How does an antibody grip a helical surface where methionines, tyrosines and glycines lie among charged residues? It must cover nonpolar patches without leaving buried charges unpaired. The target here is the PABC domain of the cytoplasmic and nuclear polyadenylate-binding protein from Neosartorya fischeri.

Target sequence: TGGLTAQTLNAVPPPQQKQMLGEALYPKIQAQQPELAGKITGMLLEMDNTELLGLLEDEEALRAKVDEALSVYDEYMK

Starting antibody Fv: VH: QVQLVQSGAEVKKPGASVKVSCKAFGYTFTFYFLHWVRQAPGQGLEWVGWIDPDDGKTNYAQKFQGRVTMTRDTSISTAYMELSRLRSDDTAVYYCARDALKKRAFDIWGQGTMVTVSS VL: DIQMTQSPSSVSASVGDRVTIACRASESIGDVLNWYQQRPGKAPQLLIYAASRLHSGVPSRFSGSGSGTDFTLTINSLQPEDFATYYCQQLLRGRATFGGGTKLEIK

In silico complex, binder last:
Amino acid sequence: TGGLTAQTLNAVPPPQQKQMLGEALYPKIQAQQPELAGKITGMLLEMDNTELLGLLEDEEALRAKVDEALSVYDEYMK
Amino acid sequence: QVQLVQSGAEVKKPGASVKVSCKAFGYTFTFYFLHWVRQAPGQGLEWVGWIDPDDGKTNYAQKFQGRVTMTRDTSISTAYMELSRLRSDDTAVYYCARDALKKRAFDIWGQGTMVTVSS
Amino acid sequence: DIQMTQSPSSVSASVGDRVTIACRASESIGDVLNWYQQRPGKAPQLLIYAASRLHSGVPSRFSGSGSGTDFTLTINSLQPEDFATYYCQQLLRGRATFGGGTKLEIK
């Protein structure tokens, strides 16, 4: 995670906050879903930053959110 | 800040083609679908299609199939819409818009590009 | 494709009034229904997504309701900046269609 905390995030404007979280989440999501990592990361970034910080430290919670996001993506592409 | 910035106004003759650009700032370009929507003067909004900037996949409204081509250049975070065989009823403001895919809504819009087709 | 029918096409109202705008889909779209505001000469802006959820920064006087095929946008206590054109939009399977728009004019 590179030391991301609520304190670290609040030191920058909101668009940069999401970019920092995305950069941290992307490799973890890519490990689960190599081909769709970008779209899944985009969907997860719609969540609150506090929740996203929790996902960075909880692999099981992240896997569940990735599966949920993949289901949404599949429905969209129908 | 998160924004979409479009190319400037175009004046074209019937039969020509136009290519409008849409550059993304402040977010990761390949994470979101990008849609194109047009609006003729005094009229409502009409969906043209979408592009997935990650792999270049597209989906076009039936009305535009065969005349529209959507592309992108990920190295400069820019999407393009090209419309060929222009006719006067293609005169419109063309918008790009980001699809907030989980919300399923267009949360960021470009400022619009006026395309005028006249002889 | 899914057709969206929006009514009325125009409304005259005064500051402080309550206005309701209707949108009907030709088939069920669940709650994948969005509302946009467009001020003259400007790009549309997202107001409501998922039928009833307020987009960030949108005043609480705006609300949306409905599911399936019948949806409404309500504006409570109109302000001068609310005089604009409003569009509903379905995006169920990524192939967007918009309602015809409702122009809200000052009485």

All structures and binding effects here are predicted, not measured. Antibody residues are labelled VH or VL and numbered sequentially along each chain; unlabelled residues belong to the target. Each mutant is compared with the parent, the best design so far.

## Mutant 1

Q: What do VH Pro53 to Asp and VL Arg93 to Glu do?

A: They are predicted to be tolerated, and the parent stays. VH Asp53 only grazes Lys39, as the proline does. VL Glu93 turns a marginal contact with Lys78 into a salt bridge and meets Glu75, without net benefit.

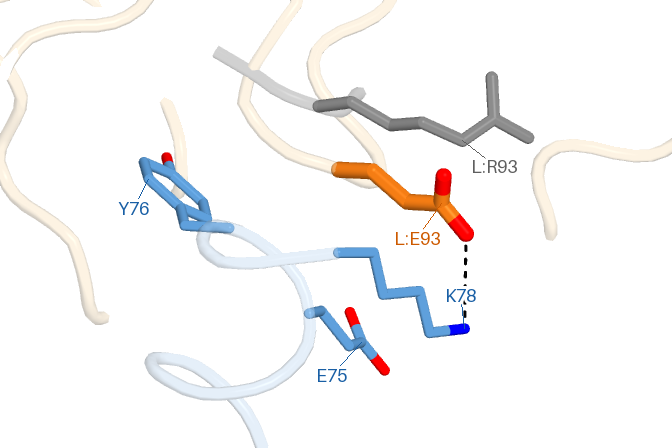
VL Arg93 to Glu near Glu75, Tyr76 and Lys78, with the old side chain gray, the new orange and target residues blue. These views use one predicted model apiece and draw its polar contacts as dashes; the text follows the consensus of the predictions, so the two can differ.

## Mutant 2

Q: How does VH Phe31 to Trp fare?

A: It is predicted to improve binding greatly and becomes the parent. This CDR-H1 residue keeps Tyr26, Gly38, Thr41 and Leu45 while trading Gly42 for Gly22. Glycines leave room on a helix face, which the larger indole probably fills better.

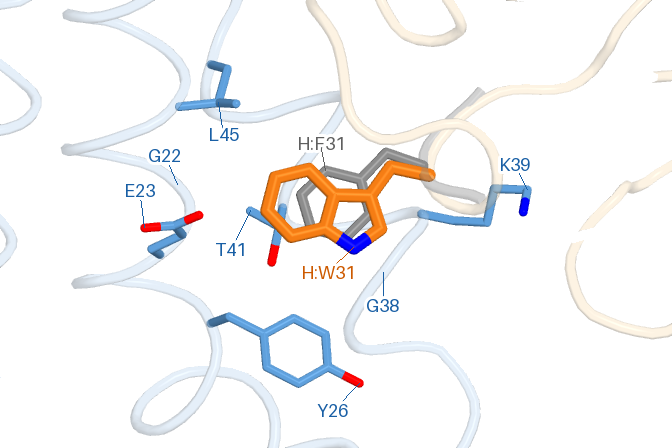
VH Phe31 to Trp among Gly22, Tyr26, Gly38 and Leu45.

## Mutant 3

Q: What about VH Trp31 to Ile with VH Lys102 to Leu?

A: A far weaker binder is expected. VH Ile31 gives up the indole's broad packing, retaining a foothold at Gly42 and Lys39. In CDR-H3, VH Leu102 leaves Glu46 for Leu44 and Ala69, and the antibody shifts position. Either substitution could be responsible.

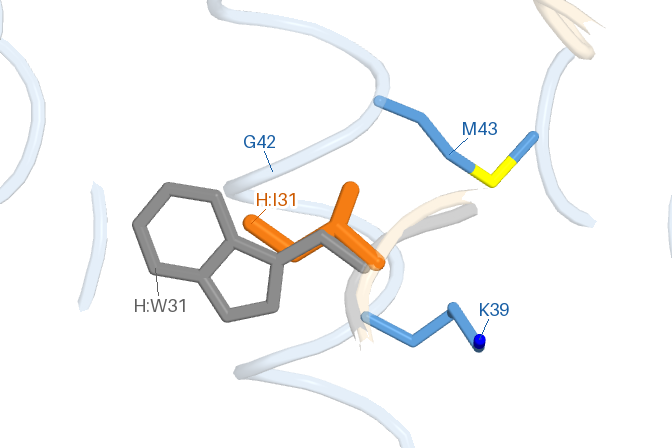
VH Trp31 to Ile near Lys39, Gly42 and Met43, with the parent overlaid on the new pose.

## Mutant 4

Q: What follows from VH Trp31 to Phe and VH Lys102 to Gly?

A: The pair is predicted to impair binding. The smaller ring loses Gly22, and the glycine gives up packing against Met43 and Glu46. Mutant 2 suggests that the ring change contributes.

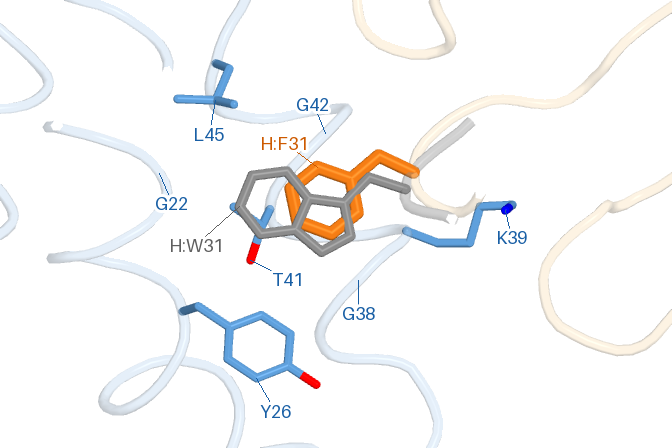
VH Trp31 to Phe beside Gly22, Tyr26 and Gly42.

## Mutant 5

Q: What does VH Leu101 to Asn do?

A: It is predicted to be very damaging. The CDR-H3 leucine spans Lys39, Met43 and Tyr76, whereas asparagine keeps only Met43. A polar amide probably suits this largely nonpolar patch poorly.

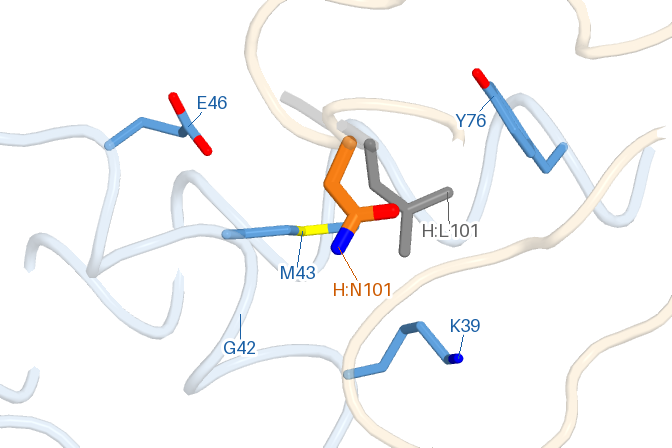
VH Leu101 to Asn among Lys39, Met43 and Tyr76.

## Mutant 6

Q: How do VH Lys102 to Leu and VL Leu92 to Tyr fare?

A: They are expected to reduce affinity sharply. VH Leu102 still lies against Met43 and Glu46, but the backbone hydrogen bonds to Glu46 from here and VH Leu101 disappear. VL Tyr92 loses the leucine's faint touch on Glu75 and Tyr76. The two effects cannot be separated.

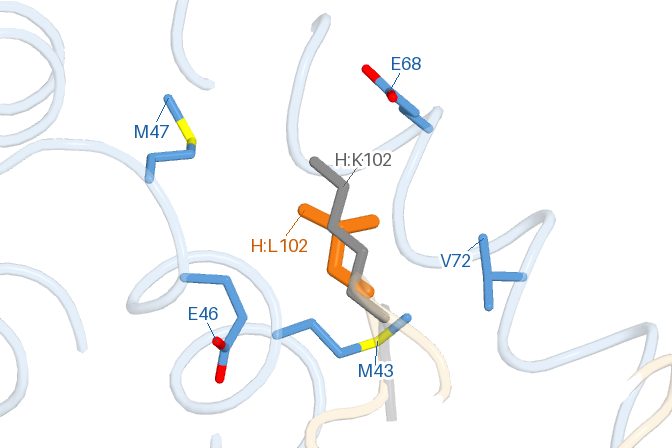
VH Lys102 to Leu near Met43 and Glu46.

## Mutant 7

Q: What about VH Lys102 to Gly with VL Gly94 to Ala?

A: This pair is predicted to be advantageous and is carried forward. In CDR-L3, the new methyl rests against Tyr76, as VL Leu91 now does. VH Gly102 sheds the lysine's packing, while VH Lys103 gains a salt bridge to Glu46. Better coverage of Tyr76 may explain the gain, though neither substitution is tested alone.

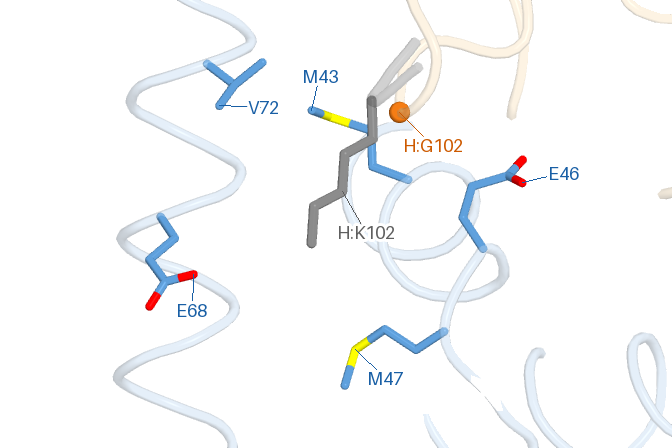
VH Lys102 to Gly near Met43 and Glu46.

## Mutant 8

Q: What is the effect of VH Trp31 to Asp?

A: The mutant is far less likely to bind, by the model. Of the indole's partners, only Gly38 remains. A short carboxylate probably covers too little surface and is costly to strip of water.

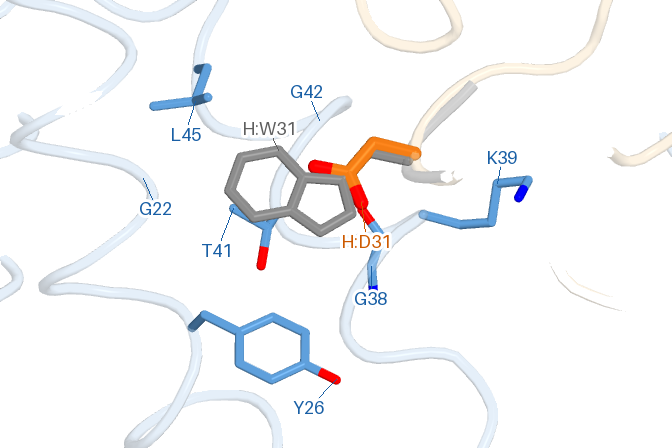
VH Trp31 to Asp beside Tyr26, Gly38 and Leu45.

## Mutant 9

Q: What comes of combining VH Phe33 to Leu, VH Asp99 to Asn, VL Ile29 to Val and VL Leu92 to Ile?

A: The set is expected to enhance affinity slightly and becomes the parent. VH Leu33 keeps Met77 but releases Lys39 and Tyr73, and VH Leu101 picks up Tyr73. VH Asn99 preserves the hydrogen bond to Tyr76. Both VL positions still make little or no contact. No single substitution can be credited.

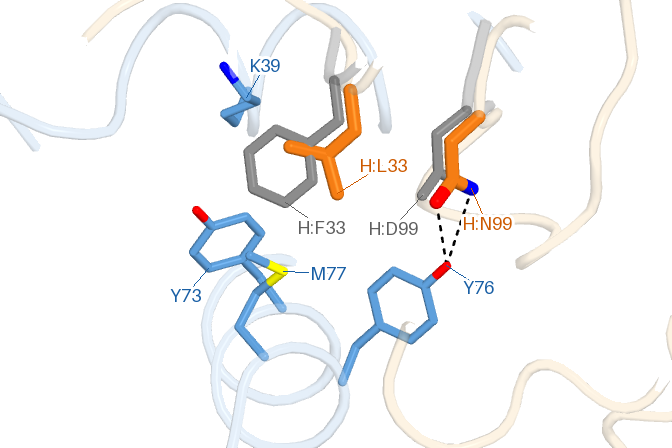
VH Phe33 to Leu and VH Asp99 to Asn near Tyr73, Tyr76 and Met77.

## Mutant 10

Q: What do VH Asp54 to Glu and VH Arg104 to Pro do?

A: Predicted binding is about unchanged, so the parent stays. The longer acid in CDR-H2 reaches Lys39 for a salt bridge, and the proline keeps the arginine's contact with Tyr76. Losses elsewhere may offset the new bridge.

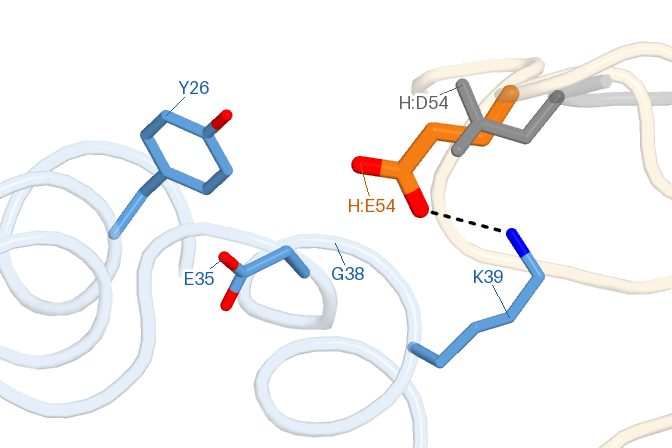
VH Asp54 to Glu near Glu35 and Lys39.

## Mutant 11

Q: How do VH Leu33 to Phe and VL Ile92 to Tyr fare?

A: A weaker binder is expected. VH Phe33 adds Lys39, Tyr73 and Tyr76 to its Met77 contact, but VH Leu101 loses Tyr73. VL Tyr92 has no lasting contact. Added packing at one position need not help the whole.

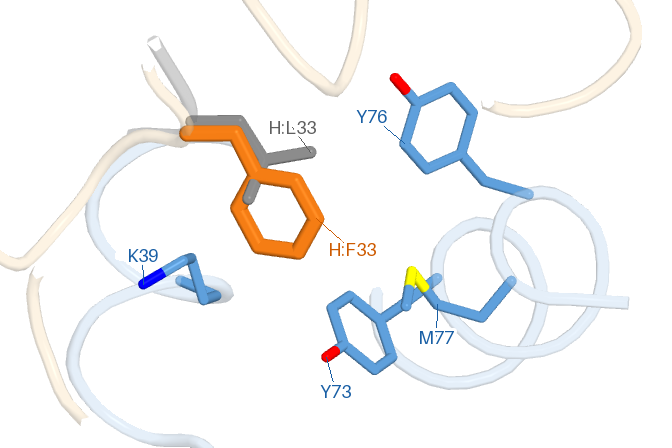
VH Leu33 to Phe among Lys39, Tyr73, Tyr76 and Met77.

## Mutant 12

Q: What about VH Asp54 to Glu with VH Asn99 to Asp?

A: The pair is predicted to be tolerated, without displacing the parent. Acid and amide both hydrogen-bond to Tyr76 from VH position 99. This time VH Glu54 merely brushes Lys39, so its salt bridge seems unreliable.

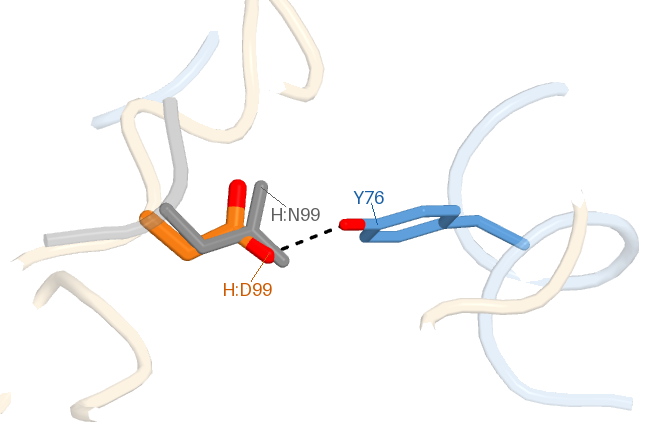
VH Asn99 to Asp beside Tyr76.

## Mutant 13

Q: What follows from VH Tyr27 to Gln and VH Leu101 to Tyr?

A: Together they are predicted to impair binding. VH position 27 remains peripheral. VH Tyr101 keeps the leucine's partners and adds Met77, but CDR-H1 loses packing on Gly42 and a backbone hydrogen bond to Lys39. The bulkier ring may disturb that loop.

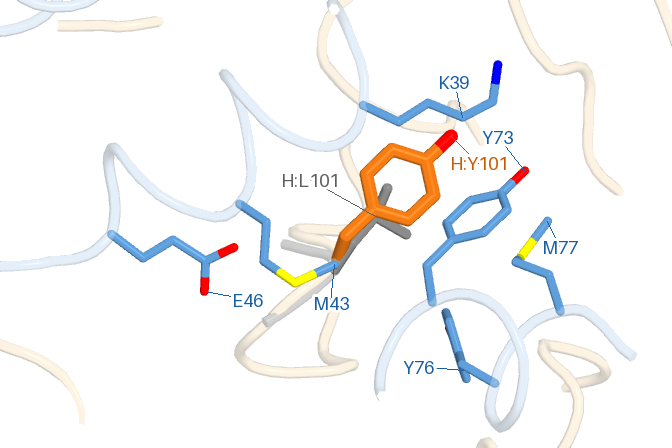
VH Leu101 to Tyr among Met43, Tyr73, Tyr76 and Met77.

## Mutant 14

Q: What does VH Trp31 to Glu do?

A: It is expected to reduce affinity. Glutamate holds Gly38, Thr41 and Gly42 but loses Gly22, Tyr26 and Leu45, again suggesting that an acid cannot replace the broad ring.

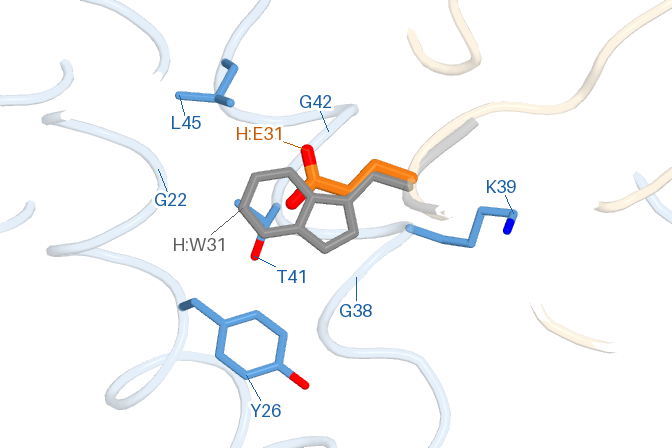
VH Trp31 to Glu beside Tyr26, Gly38, Thr41 and Gly42.

## Mutant 15

Q: What comes of VH Asn99 to Asp, VH Lys103 to Leu, VL Arg93 to Lys and VL Ala94 to Gly?

A: The combination is predicted to be severely damaging. VH Leu103 sets a nonpolar side chain against Glu46 and loses a backbone hydrogen bond. VL Lys93 drops the hydrogen bond to the Glu75 backbone, and VL Gly94 scarcely reaches Tyr76. VH Asp99 keeps its contacts, so the other substitutions are likelier causes.

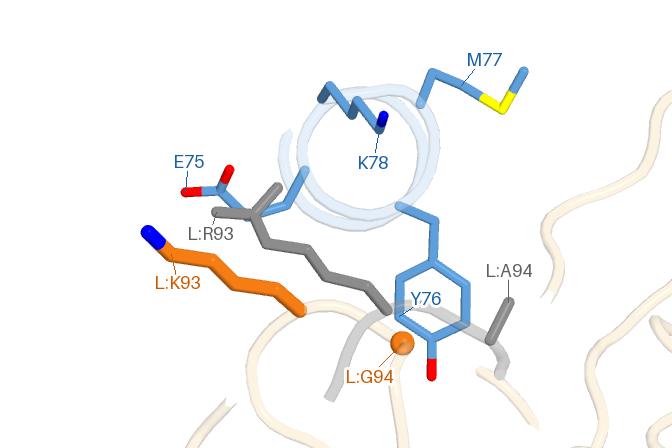
VL Arg93 to Lys and VL Ala94 to Gly near Glu75, Tyr76 and Lys78.

## What the predictions favor

Mutant 9 is the best design overall and is expected to be a far stronger binder than the start. It carries VH Trp31, VH Leu33, VH Asn99, VH Gly102, VL Val29, VL Ile92 and VL Ala94.

Final sequence: VH: QVQLVQSGAEVKKPGASVKVSCKAFGYTFTWYLLHWVRQAPGQGLEWVGWIDPDDGKTNYAQKFQGRVTMTRDTSISTAYMELSRLRSDDTAVYYCARNALGKRAFDIWGQGTMVTVSS VL: DIQMTQSPSSVSASVGDRVTIACRASESVGDVLNWYQQRPGKAPQLLIYAASRLHSGVPSRFSGSGSGTDFTLTINSLQPEDFATYYCQQLIRARATFGGGTKLEIK

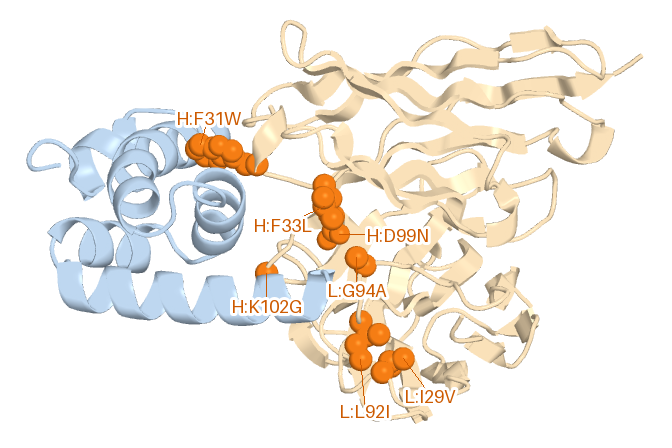
The final complex, with the target pale blue, the binder pale orange and side chains that differ from the start as orange spheres.

The predictions most clearly favor two nonpolar anchors: tryptophan at VH 31, covering the glycine-rich patch by Tyr26 and Leu45, and leucine at VH 101, against Met43 and Tyr76.

Around these, the favored design hydrogen-bonds to Tyr76 from VH 99, where an amide or acid serves. It also pairs VH Asp52 with Lys39, covers Met77 with VH Leu33 and VH Trp50, and offers CDR-H3 backbone to Glu46. Glycine at VH 102 and alanine at VL 94 are favored as a pair.

The predictions argue against acids or smaller side chains at VH 31 and asparagine at VH 101. Leucine at VH 102 or VH 103 and tyrosine at VH 101 or VL 92 also look unfavorable, though each appears only alongside other substitutions. Mutants that add salt bridges from VH 54 or VL 93 show no predicted gain.